# Substitutions in an antibody Fv modelled against a VOC domain-containing protein

Target, a VOC domain-containing protein: MHQHGKINYVEFPARDLIATKSFFSEAFGWTFTDYGPDYTAFSDEGLDGGFYRADMHSEPSKGAALIVFYSESLEQTEINVRQTGGKIVQAIFDFPGGRRFHFVEPSGNEFAVWSDK

Starting Fv, numbered sequentially along each chain (H: heavy, L: light; target residues carry no prefix): VH: QVQLVQSGGGVVQPRRSLRLSCAASGFTFSDNGMHWVRQAPGKGLEWVAVISFDGSKKYYADSVKGRFTVSRDNSKNTLYLQMNSLRAEDTSVYYCARAPPFPGRYYPFGPGPGTWGQGTLVTVSS VL: QPVLTQPPSASGSPGQRVTISCSGSSSSYANTPVNWYQQLPGTAPKLLIYSNNKRPSGVPDRFSGSKSGTSASLAISGLQSEDEAVYYCAAFDSSGNSPLVFGGGTKLTVL

Predicted structure:
């Protein structure tokens, strides 16, 4: 359901849509709806969004928004990310609110996962 | 409030040409992919063509490739279908349609026909 | 020859629930969206369901869509006499030259 003034949709580039879909499906259980060979959408994963075929990537150090997932089992999520084709770019570190790691998925987009456990 | 008003239909002889127009209002036309769909008398729906929001990508049904051209003028909020080398089997009501609301701009066609025009009849007969 | 198969007709009595099926012949339809359209006699088609199960504003919740694999279904609960129409499914064909294909249509008769 859309709510006025709330964040509603995100889009990311992906140079390899097949690999990106496989990664999020295997590591996070996401499901996708394909709109042709160059676009796929996800929903009900905290926010609706899409990946579009393009030879670029989301890099927070260059100003892209960082999307942060929540995990109740941070070490297990890190293992799942490694095993499904993600690369850890910042290992688990502490901050006052909890713990976090950063990864890059097969198309090069950077994400993070945090936990209060 | 979304409106698609169609014009340009009529009776035409085989091998002649006709151009259909679809005038859009009540939405930001340049953000929307647009479709043409036809229906022969007493028959089902047949998809004809789609054009991306910026006009850069177009696809056609095999039955019309090489004969029909879809185009748009975003400054006039108007969609066109140029129909050349018309045949008797092109006789149909032609509908233009825009996709339902879809926030993803990088899929330039949208999720298929949503709001439809009223239809315009093209009759190809000798 | 249509790639999406619908029964040519269906019927039900007022107040009943009716379902209309739509079967894709190719495994490529398993992950593509399906739309449903209602066409009342003499009118343009109207979108009922898009992206498998989403209702546009103004469509009553007694219309619902579902999809499992290459098969999709439109359900109409609380059937009313004004639901008498032809119903079409449509799907993307991401593996072919045509990005959108319609089924042959199902004529629903309200008894």
């Amino acid at each position: 359901m859309h709510q006025h003034g709330k964040i509603n949709y995100v889009e990311f580039p992906a140079r390899d849509l097949i690999a990106t879909k496989s990664f999020f499906s295997e590591a996070f259980g996401w499901t996708f709806t394909d709109y042709g060979p160059d676009y796929t959408a996800f929903s009900d994963e905290g926010l609706d969004g899409g990946f579009y075929r393009a030879d670029m990537h989301s890099e927070p150090s260059k100003g892209a928004a960082l999307i942060v997932f929540y995990s109740e089992s941070l070490e297990q999520t890190e293992i799942n990310v490694r095993q499904t084709g993600g690369k850890i770019v910042q290992a688990i570190f502490d901050f006052p609110g909890g713990r976090r790691f950063h990864f890059v998925e097969p198309s090069g987009n950077e994400f993070a996962v945090w936990s209060d456990k | 409030q979304v409106q698609l008003v169609q014009s340009g239909g009529g009776v035409v002889q085989p091998r002649r040409s006709l151009r259909l127009s679809c005038a859009a209002s009540g939405f930001t036309f340049s953000d929307n992919g647009m479709h043409w769909v036809r229906q022969a008398p007493g028959k089902g729906l047949e998809w004809v063509a789609v054009i991306s929001f910026d006009g850069s990508k177009k696809y056609y049904a095999d039955s019309v490739k090489g004969r029909f051209t879809v185009s748009r003028d975003n400054s006039k909020n108007t969609l066109y279908l140029q129909m050349n080398s018309l045949r008797a089997e092109d006789t149909s009501v032609y509908y233009c349609a825009r996709a339902p609301p879809f926030p993803g701009r990088y899929y330039p066609f949208g999720p298929g026909p949503g709001t439809w025009g009223q239809g315009t009849l093209v009759t190809v007969s000798s | 020859q249509p790639v999406l198969t619908q029964p040519p007709s269906a019927s039900g009595s007022p107040g009943q629930r009716v379902t209309i099926s739509c079967s894709g012949s190719s495994s490529s339809y398993a992950n593509t969206p399906v739309n449903w359209y209602q066409q009342l006699p003499g009118t343009a088609p109207k979108l009922l369901i898009y992206s498998n199960n989403k209702r546009p504003s103004g469509v009553p919740d007694r219309f619902s869509g579902s999809k499992s694999g290459t098969s999709a279904s439109l359900a109409i609960s609380g059937l009313q006499s004004e639901d008498e129409a032809v119903y079409y499914c449509a799907a993307f064909d991401s593996s072919g030259n045509s990005p959108l294909v319609f089924g042959g249509g199902t004529k629903l008769t309200v008894l």

All structures and binding effects described here are computational predictions, not measurements.

(1) For the H:p.Arg105Tyr mutant, the interface is predicted to bind better than that of the starting design, which is the initial reference. Position 105 lies in CDR-H3, and both arginine and tyrosine hydrogen-bond through their backbone to Glu11, on a target strand. Arginine forms no salt bridge with this glutamate, so removing the charge sacrifices no ion pair. The unchanged contact does not explain the gain. This mutant becomes the reference.

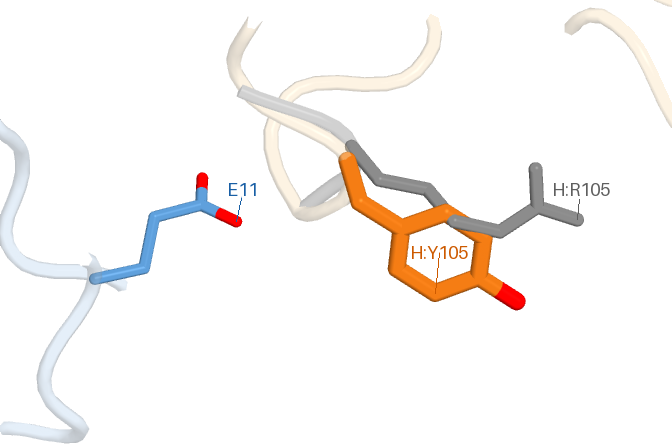
H:p.Arg105Tyr beside target Glu11, with the old side chain in gray, the new one in orange and the target in blue. Each close-up shows one of several predicted models, with close polar atoms joined by dashes; some don't hold up in repeat predictions, and the text doesn't count them.

(2) The L:p.Thr32Ser mutant and the reference are predicted to bind about equally. Either residue at this CDR-L1 position only grazes Asp34 in a target loop, so the threonine methyl group appears dispensable. Neighbouring L:Asn31 gains packing against Asp34, without evident benefit. The substitution is not kept.

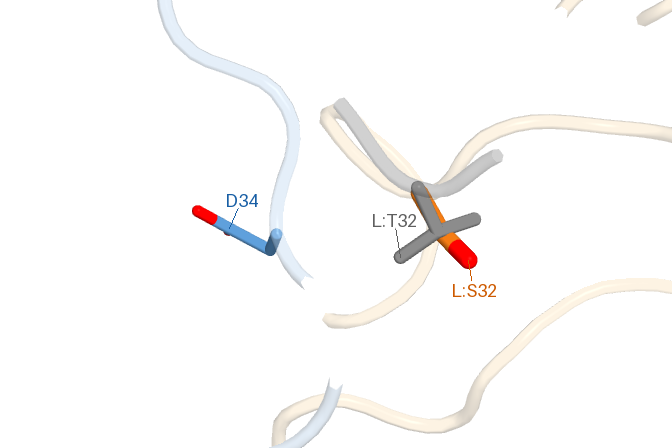
L:p.Thr32Ser near target Asp34.

(3) Modelling suggests that, with H:p.Tyr107Phe, the binder retains about the same affinity. Phenylalanine at this CDR-H3 position rests against Tyr35 and Tyr39, just as tyrosine does. The ring, which offers a broad surface to these aromatic residues, seems to matter more than the hydroxyl group. The reference is unchanged.

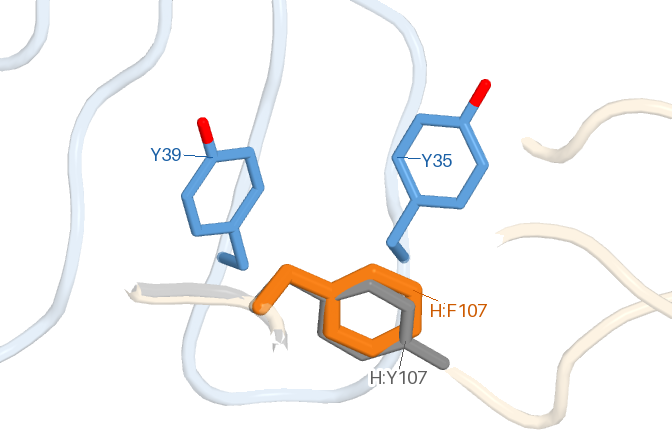
H:p.Tyr107Phe with target Tyr35 and Tyr39.

(4) Pairing H:p.Tyr107Phe with L:p.Asn31Asp has an unfavorable predicted effect on binding. H:Phe107 again contacts Tyr35 and Tyr39, and its neutrality alone points to the CDR-L1 substitution as the cause. L:Asp31 preserves the asparagine's backbone-to-backbone hydrogen bond with Asp34 and adds a salt bridge to Lys21, but it also places a negative charge close to Asp34. Repulsion between the carboxylates plausibly outweighs the new ion pair. The pair is discarded.

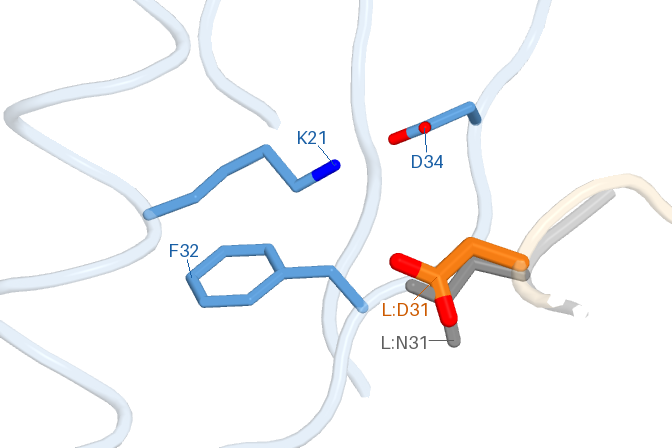
L:p.Asn31Asp with target Lys21, Phe32 and Asp34.

(5) H:p.Gly104Pro is expected to weaken the complex. The CDR-H3 glycine makes only glancing contact with Tyr9, Glu11 and Tyr39. Proline packs against Tyr9 and Tyr39, but H:Phe102 loses its own contact with Tyr39. The rigid ring may restrict the loop or crowd out a more useful neighbour, and glycine stays.

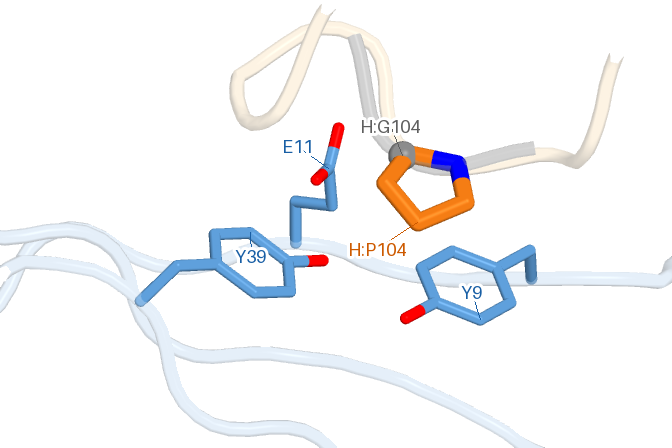
H:p.Gly104Pro with target Tyr9, Glu11 and Tyr39.

(6) For the mutant combining H:p.Tyr106Ser and H:p.Tyr107Arg, predicted binding is far worse. In the reference, H:Tyr106 of CDR-H3 hydrogen-bonds to Glu11 through its backbone and packs against Glu11, Tyr39 and Tyr52, while H:Tyr107 covers Tyr35 and Tyr39. The mutant cannot be placed reliably on the target, so its contacts are unknown. Losing two adjacent rings probably removes much of the binding surface, although their contributions cannot be separated here. Neither substitution is kept.

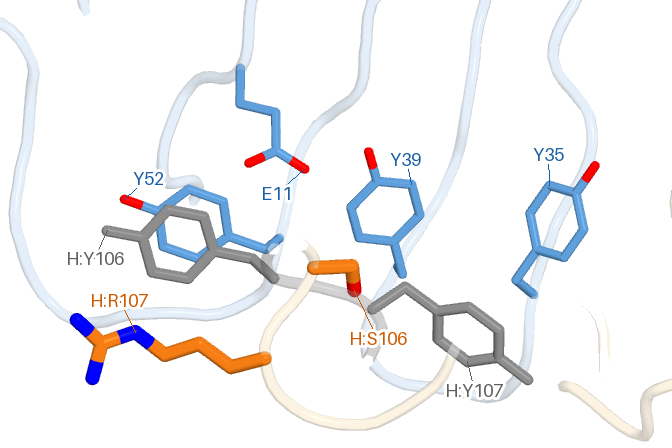
H:p.Tyr106Ser and H:p.Tyr107Arg with target Glu11, Tyr35, Tyr39 and Tyr52.

(7) The H:p.Pro111Thr mutant is predicted to bind more weakly than the reference. This CDR-H3 proline only brushes Tyr35, and threonine has no consistent contact with the target. So small a change in contact hardly accounts for the loss; proline may instead help hold the loop in shape. It remains in place.

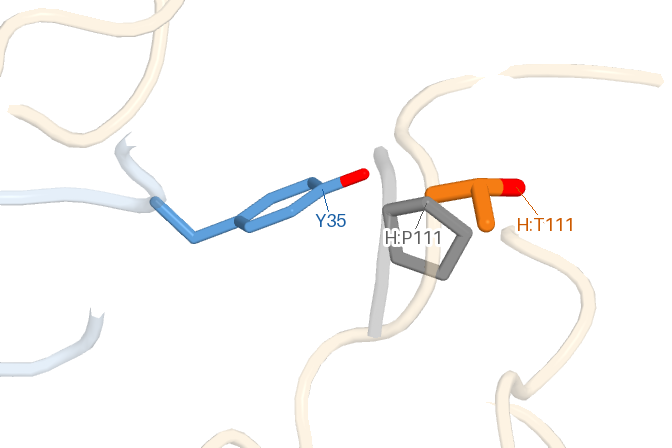
H:p.Pro111Thr near target Tyr35.

(8) Modelling suggests that L:p.Gly96Tyr leaves affinity essentially unchanged. The CDR-L3 glycine lies at the edge of the interface, in marginal contact with Pro37. Tyrosine finds no stable partner on the target, so the added aromatic surface apparently goes unused. The reference stands.

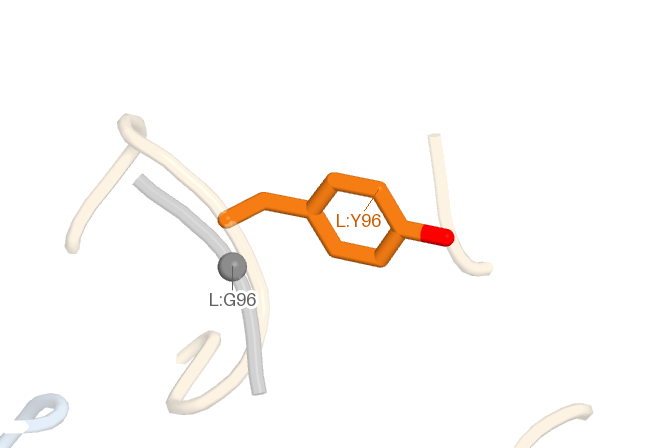
L:p.Gly96Tyr, with no target residue close enough to be drawn.

(9) The combined effect of H:p.Phe102Tyr and H:p.Tyr107Thr is predicted to be unfavorable. Both original CDR-H3 rings pack against Tyr35 and Tyr39. H:Tyr102 keeps only Tyr35 and adds a hydrogen bond to Tyr9, whereas H:Thr107 keeps only Tyr39 and hydrogen-bonds to the Tyr35 backbone. L:Pro99 also comes to rest on Pro37. The new contacts seem not to repay the lost aromatic packing, though neither substitution is isolated. Both are dropped.

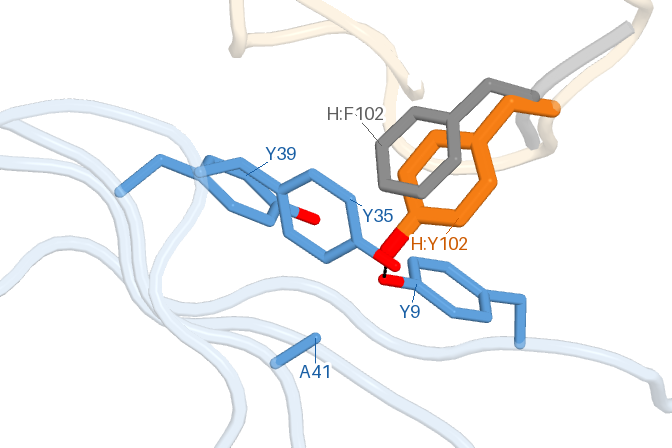
H:p.Phe102Tyr with target Tyr9, Tyr35, Tyr39 and Ala41.

(10) H:p.Tyr107Arg together with L:p.Asn31Glu is expected to leave the complex about as strong as the reference. The long arginine side chain still lies against Tyr35 and Tyr39, while L:Glu31 gives up the backbone bond to Asp34 and packs against target Thr31. The binder shifts on the target. H:Tyr59 reaches Gly36 and Pro37, and H:Pro108 reaches Tyr35, but H:Phe102 leaves Tyr35 and Tyr39, and L:Pro33 leaves Tyr35. Gains and losses appear to balance in this altered arrangement, which says little about either substitution alone. The reference is unchanged.

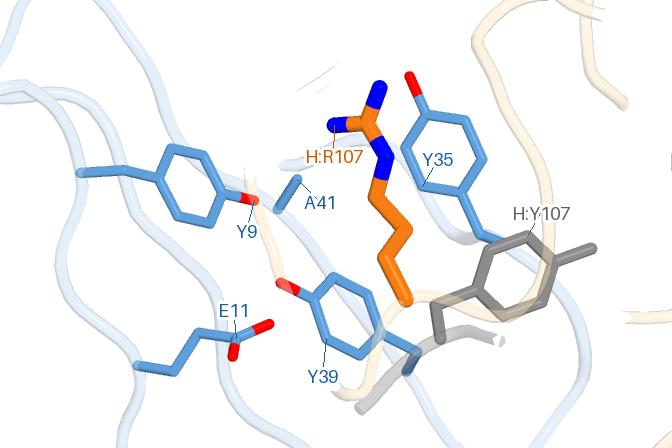
H:p.Tyr107Arg with target Tyr9, Glu11, Tyr35, Tyr39 and Ala41.

(11) For the mutant carrying H:p.Tyr107Phe and L:p.Ser98Met, the interface is predicted to bind better. H:Phe107 maintains the packing against Tyr35 and Tyr39. In CDR-L3, L:Ser98 has no persistent target contact, whereas the longer, flexible methionine reaches Gly36, where the lack of a side chain allows close approach to the backbone. Because H:p.Tyr107Phe alone is neutral against the same reference, methionine is the likely source of the gain. Both substitutions enter the reference.

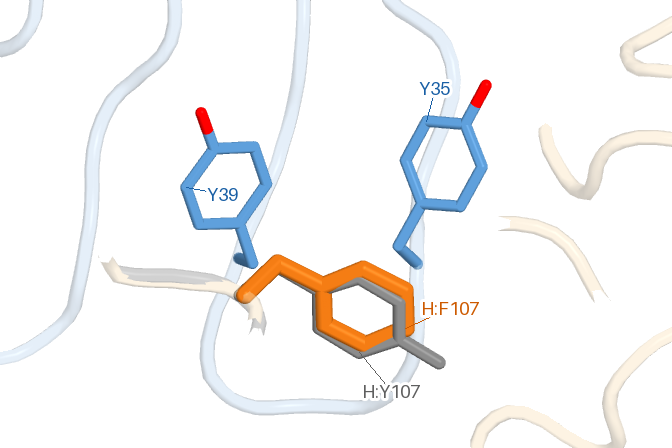
H:p.Tyr107Phe with target Tyr35 and Tyr39.

(12) With H:p.Tyr105Phe and L:p.Phe92Tyr, the mutant is predicted to bind more weakly than the reference. H:Phe105 preserves the backbone hydrogen bond to Glu11. In CDR-L3, L:Phe92 packs against Tyr35, but tyrosine makes only slight contact with it. The extra hydroxyl may fit poorly there, although a cost from removing the hydroxyl at H:105 cannot be excluded. Neither is carried forward.

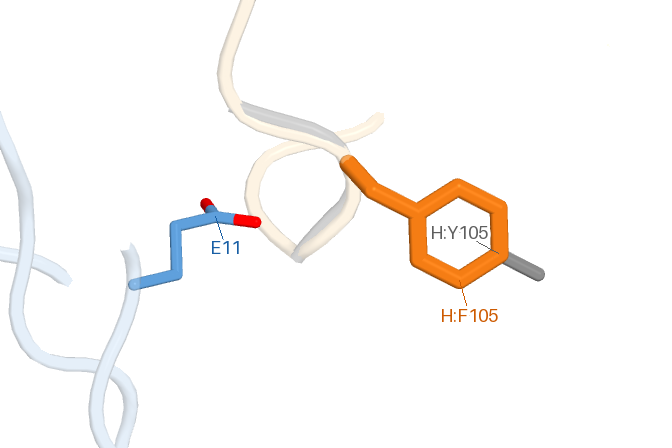
H:p.Tyr105Phe beside target Glu11.

(13) Modelling suggests that, with H:p.Tyr106His, the binder gains affinity. Histidine retains the backbone bond to Glu11 and the packing against Glu11, Tyr39 and Tyr52, and it adds a side-chain hydrogen bond to Glu11. The smaller imidazole ring seems to suit this mixed site because it offers both a flat face to the tyrosines and a donor to the carboxylate. This mutant becomes the reference.

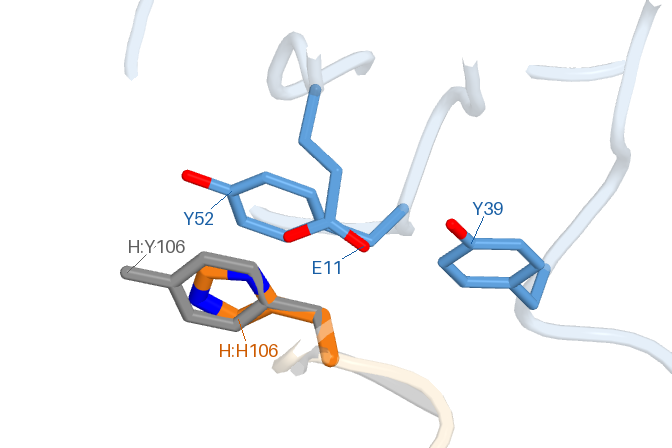
H:p.Tyr106His with target Glu11, Tyr39 and Tyr52.

(14) The predicted effect of H:p.Phe107Thr is strongly unfavorable. Threonine still contacts Tyr35 and Tyr39, and L:Ser51 of CDR-L2 regains a hydrogen bond to Tyr35 seen in the starting design. However, H:His106 loses both hydrogen bonds to Glu11, and L:Ser94 loses its packing against Gly36. A large side chain at H:107 therefore appears to support the surrounding interface, consistent with the tolerance of tyrosine, phenylalanine and, in mutant 10, arginine. Phenylalanine stays.

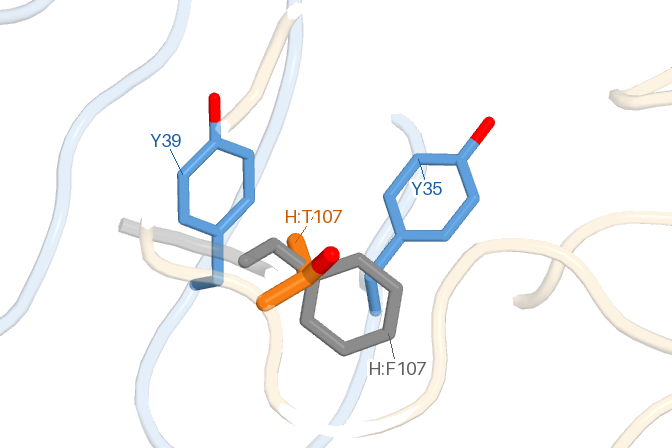
H:p.Phe107Thr with target Tyr35 and Tyr39.

(15) Combining L:p.Thr32Ser with L:p.Pro99Ser is expected to strengthen the complex. Like threonine, L:Ser32 only skims Asp34, and neither proline nor serine at position 99 of CDR-L3 holds a contact with the target. The new interaction is a hydrogen bond from L:Ser94 to the Gly36 backbone. Replacing proline may let CDR-L3 settle into this position, but L:p.Thr32Ser is tested alone only on an earlier reference, so the credit remains uncertain. Both substitutions are kept.

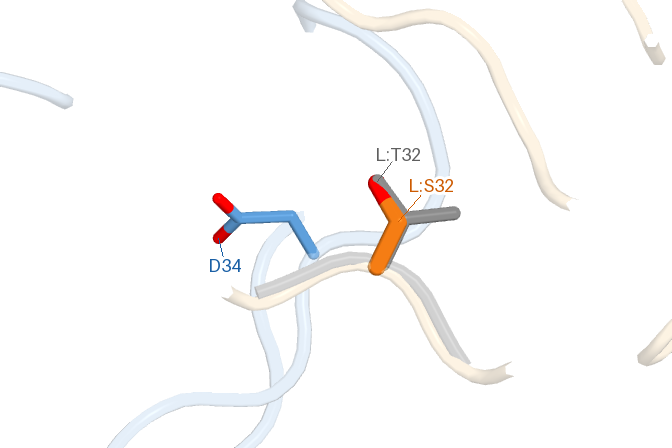
L:p.Thr32Ser near target Asp34.

Mutant 15 is the best design overall. It carries H:p.Arg105Tyr, H:p.Tyr106His, H:p.Tyr107Phe, L:p.Thr32Ser, L:p.Ser98Met and L:p.Pro99Ser. It is predicted to bind far better than the starting design, and its interface is modelled with moderate confidence.

Final Fv: VH: QVQLVQSGGGVVQPRRSLRLSCAASGFTFSDNGMHWVRQAPGKGLEWVAVISFDGSKKYYADSVKGRFTVSRDNSKNTLYLQMNSLRAEDTSVYYCARAPPFPGYHFPFGPGPGTWGQGTLVTVSS VL: QPVLTQPPSASGSPGQRVTISCSGSSSSYANSPVNWYQQLPGTAPKLLIYSNNKRPSGVPDRFSGSKSGTSASLAISGLQSEDEAVYYCAAFDSSGNMSLVFGGGTKLTVL

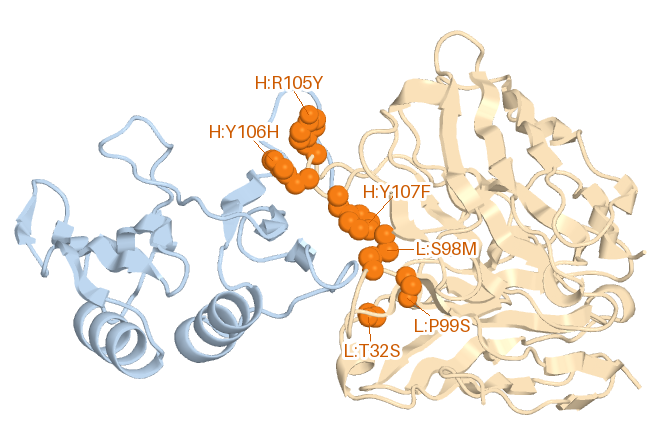
The final complex, with the target in pale blue, the binder in pale orange and the side chains that differ from the start as orange spheres.

The predictions favor a binder that covers the target's tyrosines with rings and supplies a hydrogen-bond donor to Glu11. CDR-H3 carries most of this interface. H:Phe102 and H:Phe107 pack against Tyr35 and Tyr39, H:Pro103 meets Tyr9, and H:His106 contacts Tyr39 and Tyr52 while bonding to Glu11. Tyrosine is preferred to arginine at H:105, whose backbone also bonds to Glu11.

The light chain holds the target loop from Thr33 to Pro37. Here the models favor neutral L:Asn31 beside Asp34, nonpolar L:Pro33 and L:Phe92 against Tyr35, and a small hydrogen-bonding L:Ser94 at Gly36. A long nonpolar side chain suits L:98, where methionine rests on Pro37 in the final model, and serine at L:32 and L:99 is favored as a pair.

The predictions argue against threonine at H:107, removing the rings at H:106 and H:107 together, and placing a negative charge close to Asp34. They also favor keeping H:Gly104 and H:Pro111, which may shape the loop despite making little contact. An added hydrogen bond or salt bridge does not ensure stronger predicted binding when it comes with lost packing or nearby repulsion.